The target is an acyl carrier protein from Micromonosporaceae.

Target sequence: MSTDLQTMVRDRIAQVLTDVTPAELDMSADLADQYGLTSLNKVLLVMSVCDESGVDVAHFTEQDVAAVRSGDDLVTALTAHQGAVA

Starting binder sequence: MSEEERRRRRREELEEEIREAASFLYDYFLRIKKFADEDGDDEEKIARELRALRHLRRLMIRILAKEYDVTEEEVREMLREALERVKRFREEQQ

The predicted pose of the binder on its target:
């Protein structure tokens, strides 16, 4: 479950972007700069990964969402909000 | 591009994003309703999903208001109107 977090995040990002496959996605790249992710779609992405991982989206403040720039950032943020390993 | 032309283009972009947000929020609401109708004895899950929906709506309003330099009140009203249009459209589809 927790060992699949990066895979799940990768898949959800690819779903939102639609023009890149999960395998092609660079998890370290800035999603807005590299892939054109809009602010609205970033909120939708955060909601999607929270729903899938069981993290309550209420833990994500506006500031937390702004701090997420890459897929790796999102994995880190999810791990931090989960606390102990789920 | 003139100042007025740029402002009109930004407004059109905001309106499009509001429509997308409304569609997502309403579809999420329908998902909660479906779950409640099919397996309504998990009241704690239903409450949690409704809180998530309210939080998501709040985030969308704040982020769009900041990005497009309009008030949250204006975005909230635009979103309310868009949600009414989405609801009407979905009900007509049956």

All structures and outcomes here are computed predictions, with no experimental confirmation.

Problem: Does p.Glu17Asn + p.Tyr28Val compromise predicted binding relative to the starting binder?

Solution: No, it roughly matches it. In the binder's first helix, Asn17 rests against target Leu40 as Glu17 did, while Val28 gives up the tyrosine's contact with target Met47. Neither original side chain seems essential, but the starting binder remains the template for further substitutions.

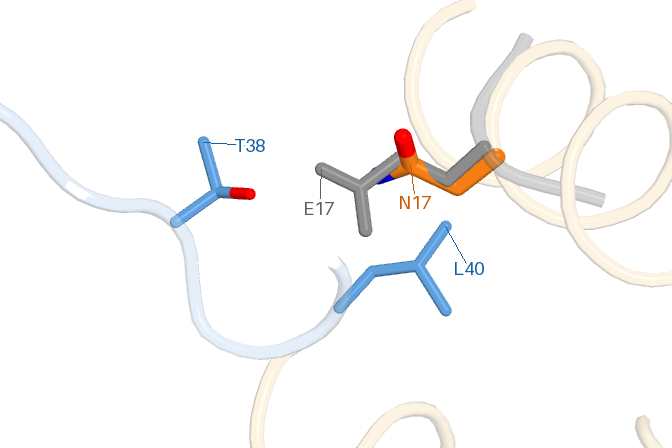
Binder p.Glu17Asn near target Thr38 and Leu40, with the old side chain gray, the new one orange and target residues blue. Throughout, dashed lines are the polar contacts of just the one model drawn; the text counts only contacts that most of the models share.

Problem: What happens to modelled binding if we go with p.Tyr28Trp + p.Leu59Phe?

Solution: It gets much weaker. Binder Tyr28 touches target Met47, and Leu59, in the second helix, touches target Glu62. With both enlarged, the binder cannot be placed reliably. Crowding is plausible, though neither substitution can be singled out.

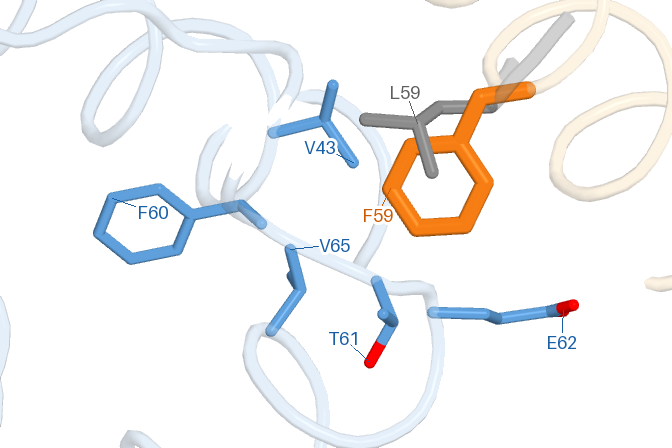
Binder p.Leu59Phe beside target Val43, Glu62 and Val65.

Problem: How is predicted binding affected by p.Met60Ile?

Solution: Positively, and by a lot. Ile60, in the binder's second helix, keeps methionine's contact with target Leu40, and neighbouring Leu59 now reaches target Val43. A shorter, branched side chain may let the helix settle more snugly against this hydrophobic patch. This variant becomes the template.

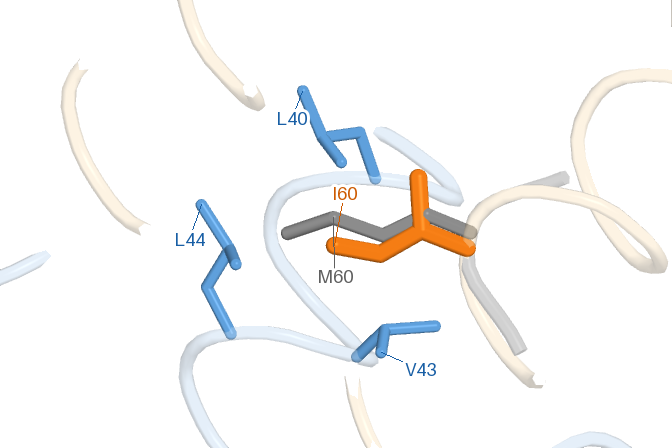
Binder p.Met60Ile with target Leu40, Val43 and Leu44.

Problem: Will p.Arg31Ile + p.Leu56Ala let the binder engage the target more strongly in the model?

Solution: No, far less strongly. In the template, binder Arg31 on the first helix forms a salt bridge with target Asp51, and Leu56 on the second lies against target Met47. The variant has no dependable placement, perhaps because it sheds a charge pair and hydrophobic bulk together.

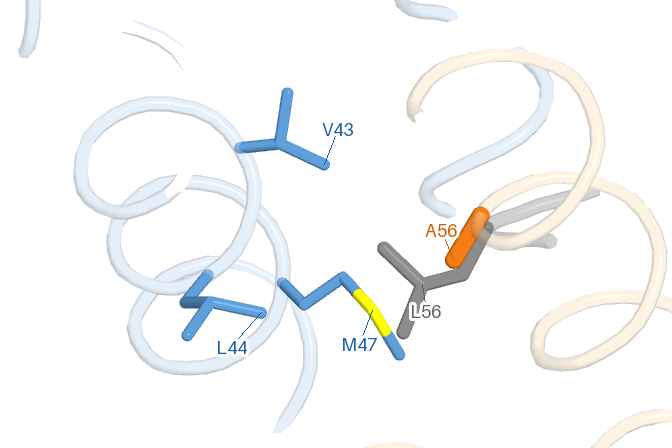
Binder p.Leu56Ala near target Val43, Leu44 and Met47.

Problem: Can p.Arg31Asn + p.Leu59Val be regarded as beneficial for predicted engagement?

Solution: No, it is highly detrimental. Neutral asparagine cannot reproduce the salt bridge to target Asp51, and valine shortens a side chain that spans target Val43 and Glu62. Either could matter, but the complex is too uncertain to reveal new contacts.

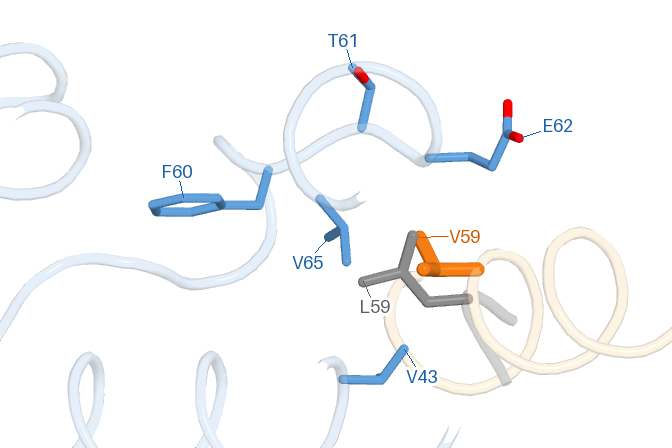
Binder p.Leu59Val alongside target Val43, Glu62 and Val65.

Problem: What happens to computed affinity when p.Leu56Arg + p.Arg62Lys is introduced?

Solution: It falls steeply. The template's Leu56 meets target Met47, while its Arg62, also on the second helix, pairs with target Glu62. No convincing arrangement emerges for the variant. Lysine keeps the positive charge, so arginine in a hydrophobic contact is the likelier cause, although it is not tested alone.

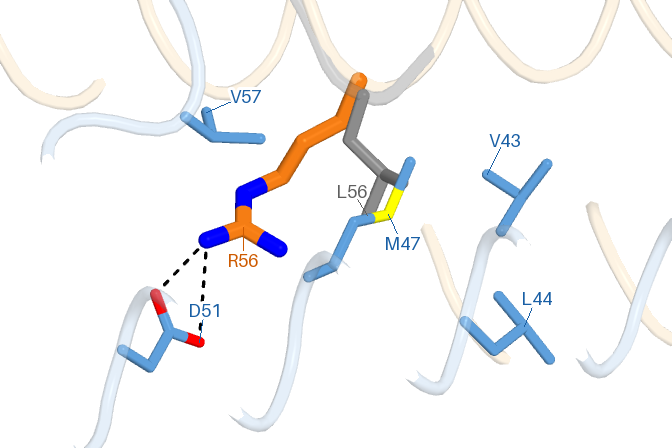
Binder p.Leu56Arg with target Met47, Asp51 and Val57.

Problem: Is p.Leu59Ala predicted to compromise binding relative to the template?

Solution: Yes, severely. Alanine removes most of the side chain that touches target Val43 and Glu62, and the binder's position becomes uncertain. This single substitution suggests that leucine's bulk is an important support for the interface.

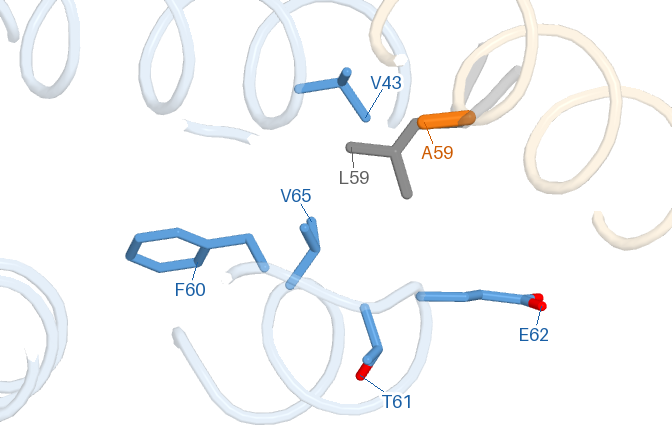
Binder p.Leu59Ala, overlaid on the template's pose, near target Val43, Glu62 and Val65.

Problem: What happens to predicted binding with p.Glu20Ile + p.Ala52Gln?

Solution: It improves. On the first helix, Ile20 keeps the contact with target Leu40, offering a hydrophobic partner in place of a charged one. On the second, Ala52 only grazes target Met47 and Val57, whereas Gln52 lies against target Asp56 and Val57 and hydrogen-bonds to the latter's backbone. Either substitution may contribute, and both join the template.

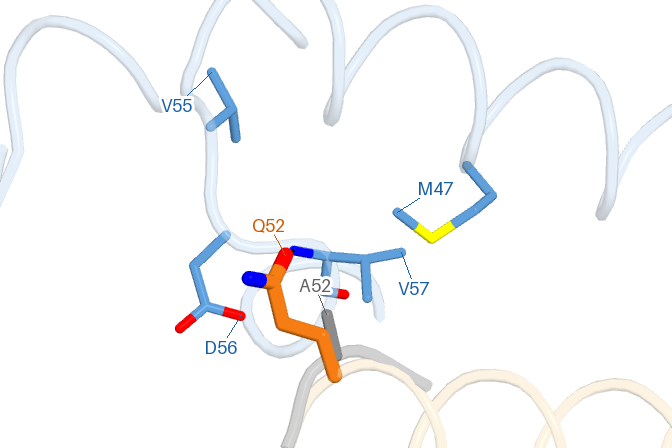
Binder p.Ala52Gln beside target Met47, Asp56 and Val57.

Problem: How is modelled binding affected by p.Arg62Phe?

Solution: Negatively. In this template, binder Arg62 only brushes target Glu62. Phenylalanine packs against that glutamate, binder Arg58 gains a salt bridge to it, and binder Leu59 reaches target Val65. These added contacts do not explain the decline, and arginine stays.

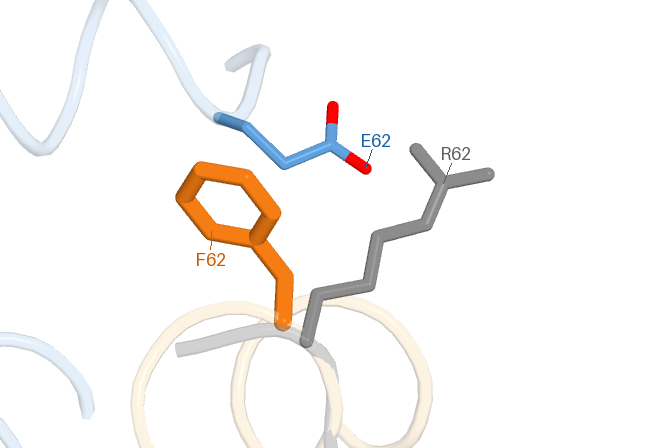
Binder p.Arg62Phe next to target Glu62.

Problem: Is p.His55Phe + p.Arg62Asn expected to let the binder engage more strongly?

Solution: No, much less strongly. His55, on the binder's second helix, hydrogen-bonds to the backbone of target Val57 and Phe60. Phenylalanine preserves the packing against target Val57 and Ala58 but lacks the ring nitrogens for those bonds. That loss probably matters, though Asn62 also drops a faint contact with target Glu62.

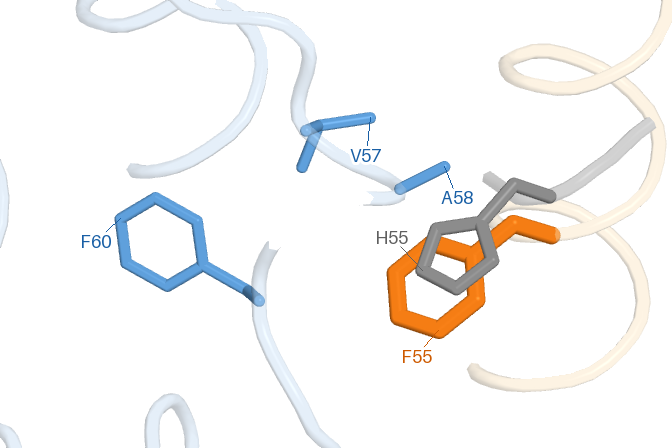
Binder p.His55Phe with target Val57, Ala58 and Phe60.

Problem: Can p.Arg31Ala + p.Leu59Phe be considered beneficial for modelled engagement?

Solution: No, it is very harmful. Alanine removes the charge that pairs with target Asp51, and a rigid ring may fit poorly where leucine meets target Val43 and Glu62. The variant yields no trustworthy complex, and the two effects cannot be separated.

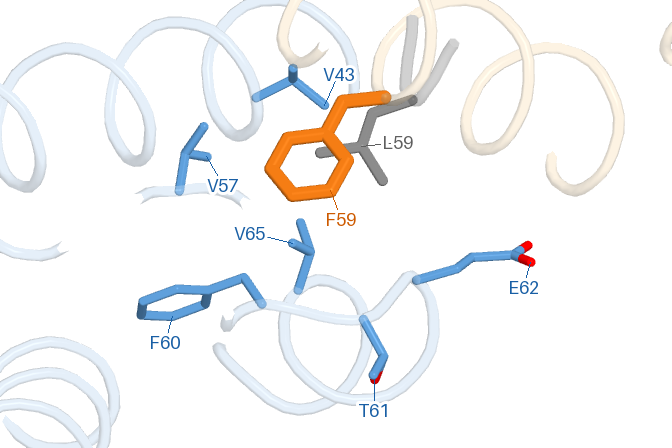
Binder p.Leu59Phe near target Val43, Phe60 and Glu62.

Problem: What happens to predicted affinity when p.Leu56Pro enters the binder?

Solution: It drops sharply. Pro56 still touches target Met47 and adds Val57, and binder Ile60 gains target Val43. However, binder Gln52 loses its hydrogen bond and its packing against target Asp56 and Val57. Proline lacks the backbone NH that a helix relies on, so it may distort the preceding turn, where Gln52 sits.

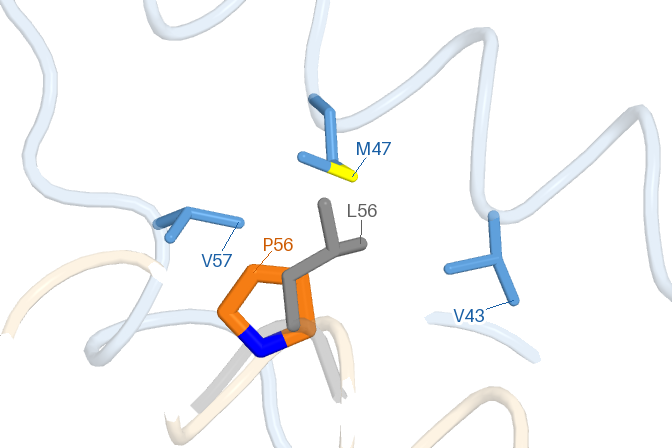
Binder p.Leu56Pro beside target Val43, Met47 and Val57.

Problem: Does p.Arg31Asn + p.Leu59Gln compromise computed binding?

Solution: Yes, greatly. The binder loses its charged partner for target Asp51, and a polar amide replaces the leucine beside target Val43 and Glu62. No reliable docking results. Position 31 again changes in company, so the salt bridge's own value remains unclear.

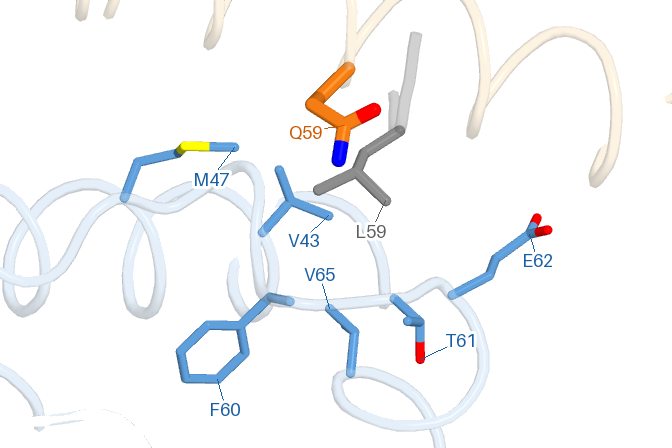
Binder p.Leu59Gln with target Val43, Met47 and Glu62.

Problem: What happens to expected binding if we choose p.Phe24Ile + p.Arg62Asn?

Solution: It gets far weaker. Phe24, on the binder's first helix, covers target Leu44 and Met47, but isoleucine reaches only Leu44. Binder Gln52 also loses its hydrogen bond to target Val57. Asn62 touches target Glu62 and binder Leu59 gains target Val65, apparently without making up the difference.

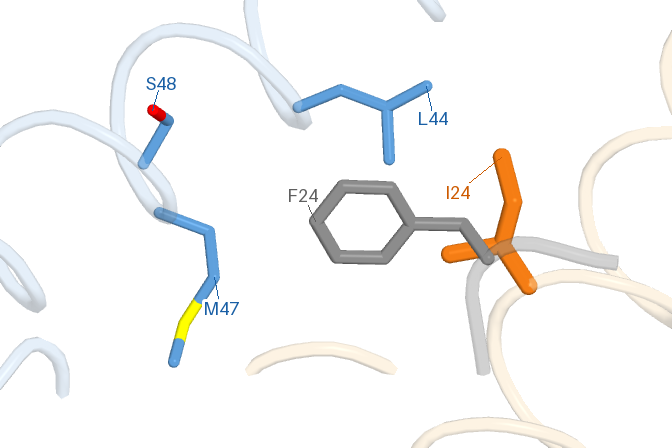
Binder p.Phe24Ile near target Leu44, Met47 and Ser48.

Problem: How is predicted binding affected by p.Gln52Asp?

Solution: Very negatively. Aspartate still touches target Val57, but its side chain cannot donate glutamine's hydrogen bond to the backbone. It also brings a negative charge close to target Asp56. Repulsion and the missing bond probably both contribute.

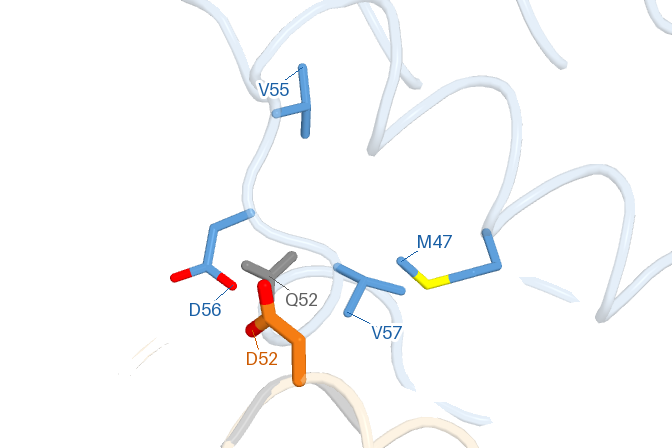
Binder p.Gln52Asp alongside target Asp56 and Val57.

Problem: Will p.Phe24Leu + p.Glu67Asn strengthen engagement in the model?

Solution: No, it weakens it greatly. Leucine replaces the ring that spans target Leu44 and Met47, while asparagine shortens the second-helix side chain that hydrogen-bonds to target Ser39. Both may fall short of their partners, but the variant's placement is too doubtful to tell.

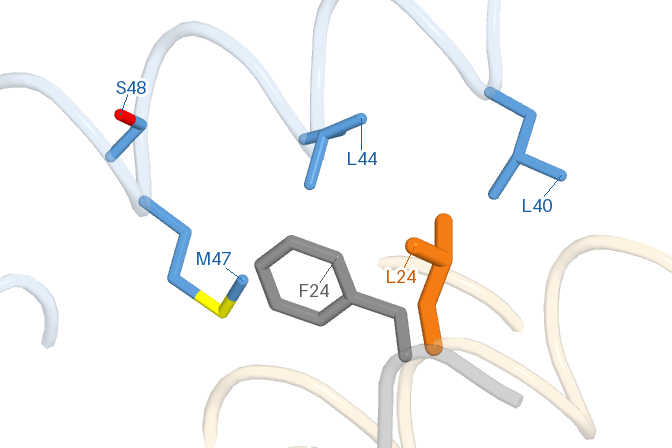
Binder p.Phe24Leu with target Leu40, Leu44 and Met47.

Problem: Can p.Asp39Pro + p.Ile63Phe be regarded as beneficial for predicted engagement?

Solution: Yes, it is beneficial. Ile63, on the binder's second helix, touches target Ser39 and Val43. Phenylalanine keeps both and extends to target Glu62, Val65 and Ala66, while binder Arg62 gains packing and a salt bridge with that glutamate. Binder position 39 lies in a loop and makes no lasting target contact before or after. The ring's wider coverage is the likelier explanation, though proline could help by stiffening the loop. Both enter the template.

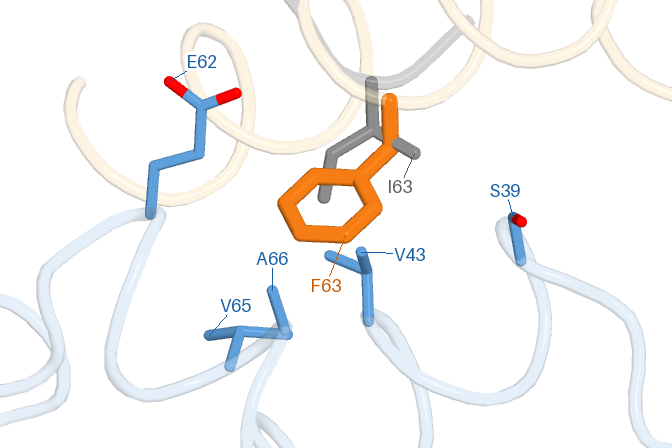
Binder p.Ile63Phe among target Ser39, Val43, Glu62, Val65 and Ala66.

Problem: What happens to computed affinity when p.Leu56Ser + p.Phe89Glu is introduced?

Solution: It falls a long way. Ser56 still touches target Met47, but with less hydrophobic surface than leucine. Binder Phe63 loses target Ser39 and binder Glu49 approaches the like-charged target Asp51, although binder Ile60 gains target Val43. Position 89, in the third helix, has no stable target contact with either side chain, so any effect there may act through the binder's fold. The template is kept.

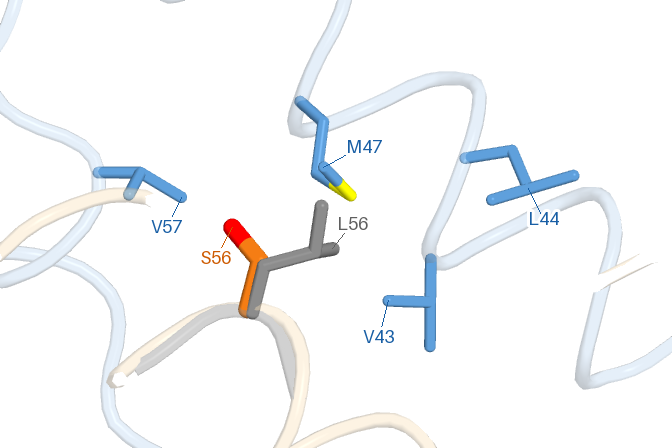
Binder p.Leu56Ser near target Val43, Leu44, Met47 and Val57.

The best design carries p.Glu20Ile + p.Asp39Pro + p.Ala52Gln + p.Met60Ile + p.Ile63Phe. Its interface is confidently modelled, and it is predicted to bind far better than the starting binder.

Final binder sequence: MSEEERRRRRREELEEEIRIAASFLYDYFLRIKKFADEPGDDEEKIARELRQLRHLRRLIIRFLAKEYDVTEEEVREMLREALERVKRFREEQQ

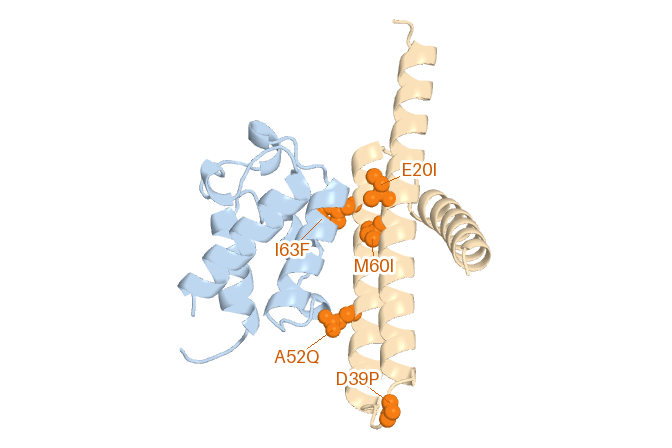
The final complex, with the target pale blue, the binder pale orange and side chains that differ from the start as orange spheres.

Against this target, the predictions favor a closely fitted hydrophobic centre over target Leu40, Val43, Leu44 and Met47. The binder supplies it with aromatic Phe24, leucines at 56 and 59, and branched Ile60, with single substitutions giving the clearest evidence for the side chains at 59 and 60. Ile20 beside target Leu40 and Phe63 reaching target Val65 and Ala66 extend that surface, though each arrives with a second substitution.

Around the centre, the predictions favor polar side chains with matching partners: binder Gln52 and His55 for the target backbone, and binder Arg31 and Arg62 for target Asp51 and Glu62. Binder Glu67 bonds to target Ser39, but like Arg31 it is never tested alone. Binder positions 17 and 28 appear more forgiving, at least of asparagine and valine.

On the binder, the predictions argue against shrinking Leu59, placing proline at 56, putting a negative charge at 52 or using phenylalanine at 62. Paired substitutions also caution against small or polar residues at 56, a ring or an amide at 59, and losing either the ring of Phe24 or the hydrogen bonds of His55.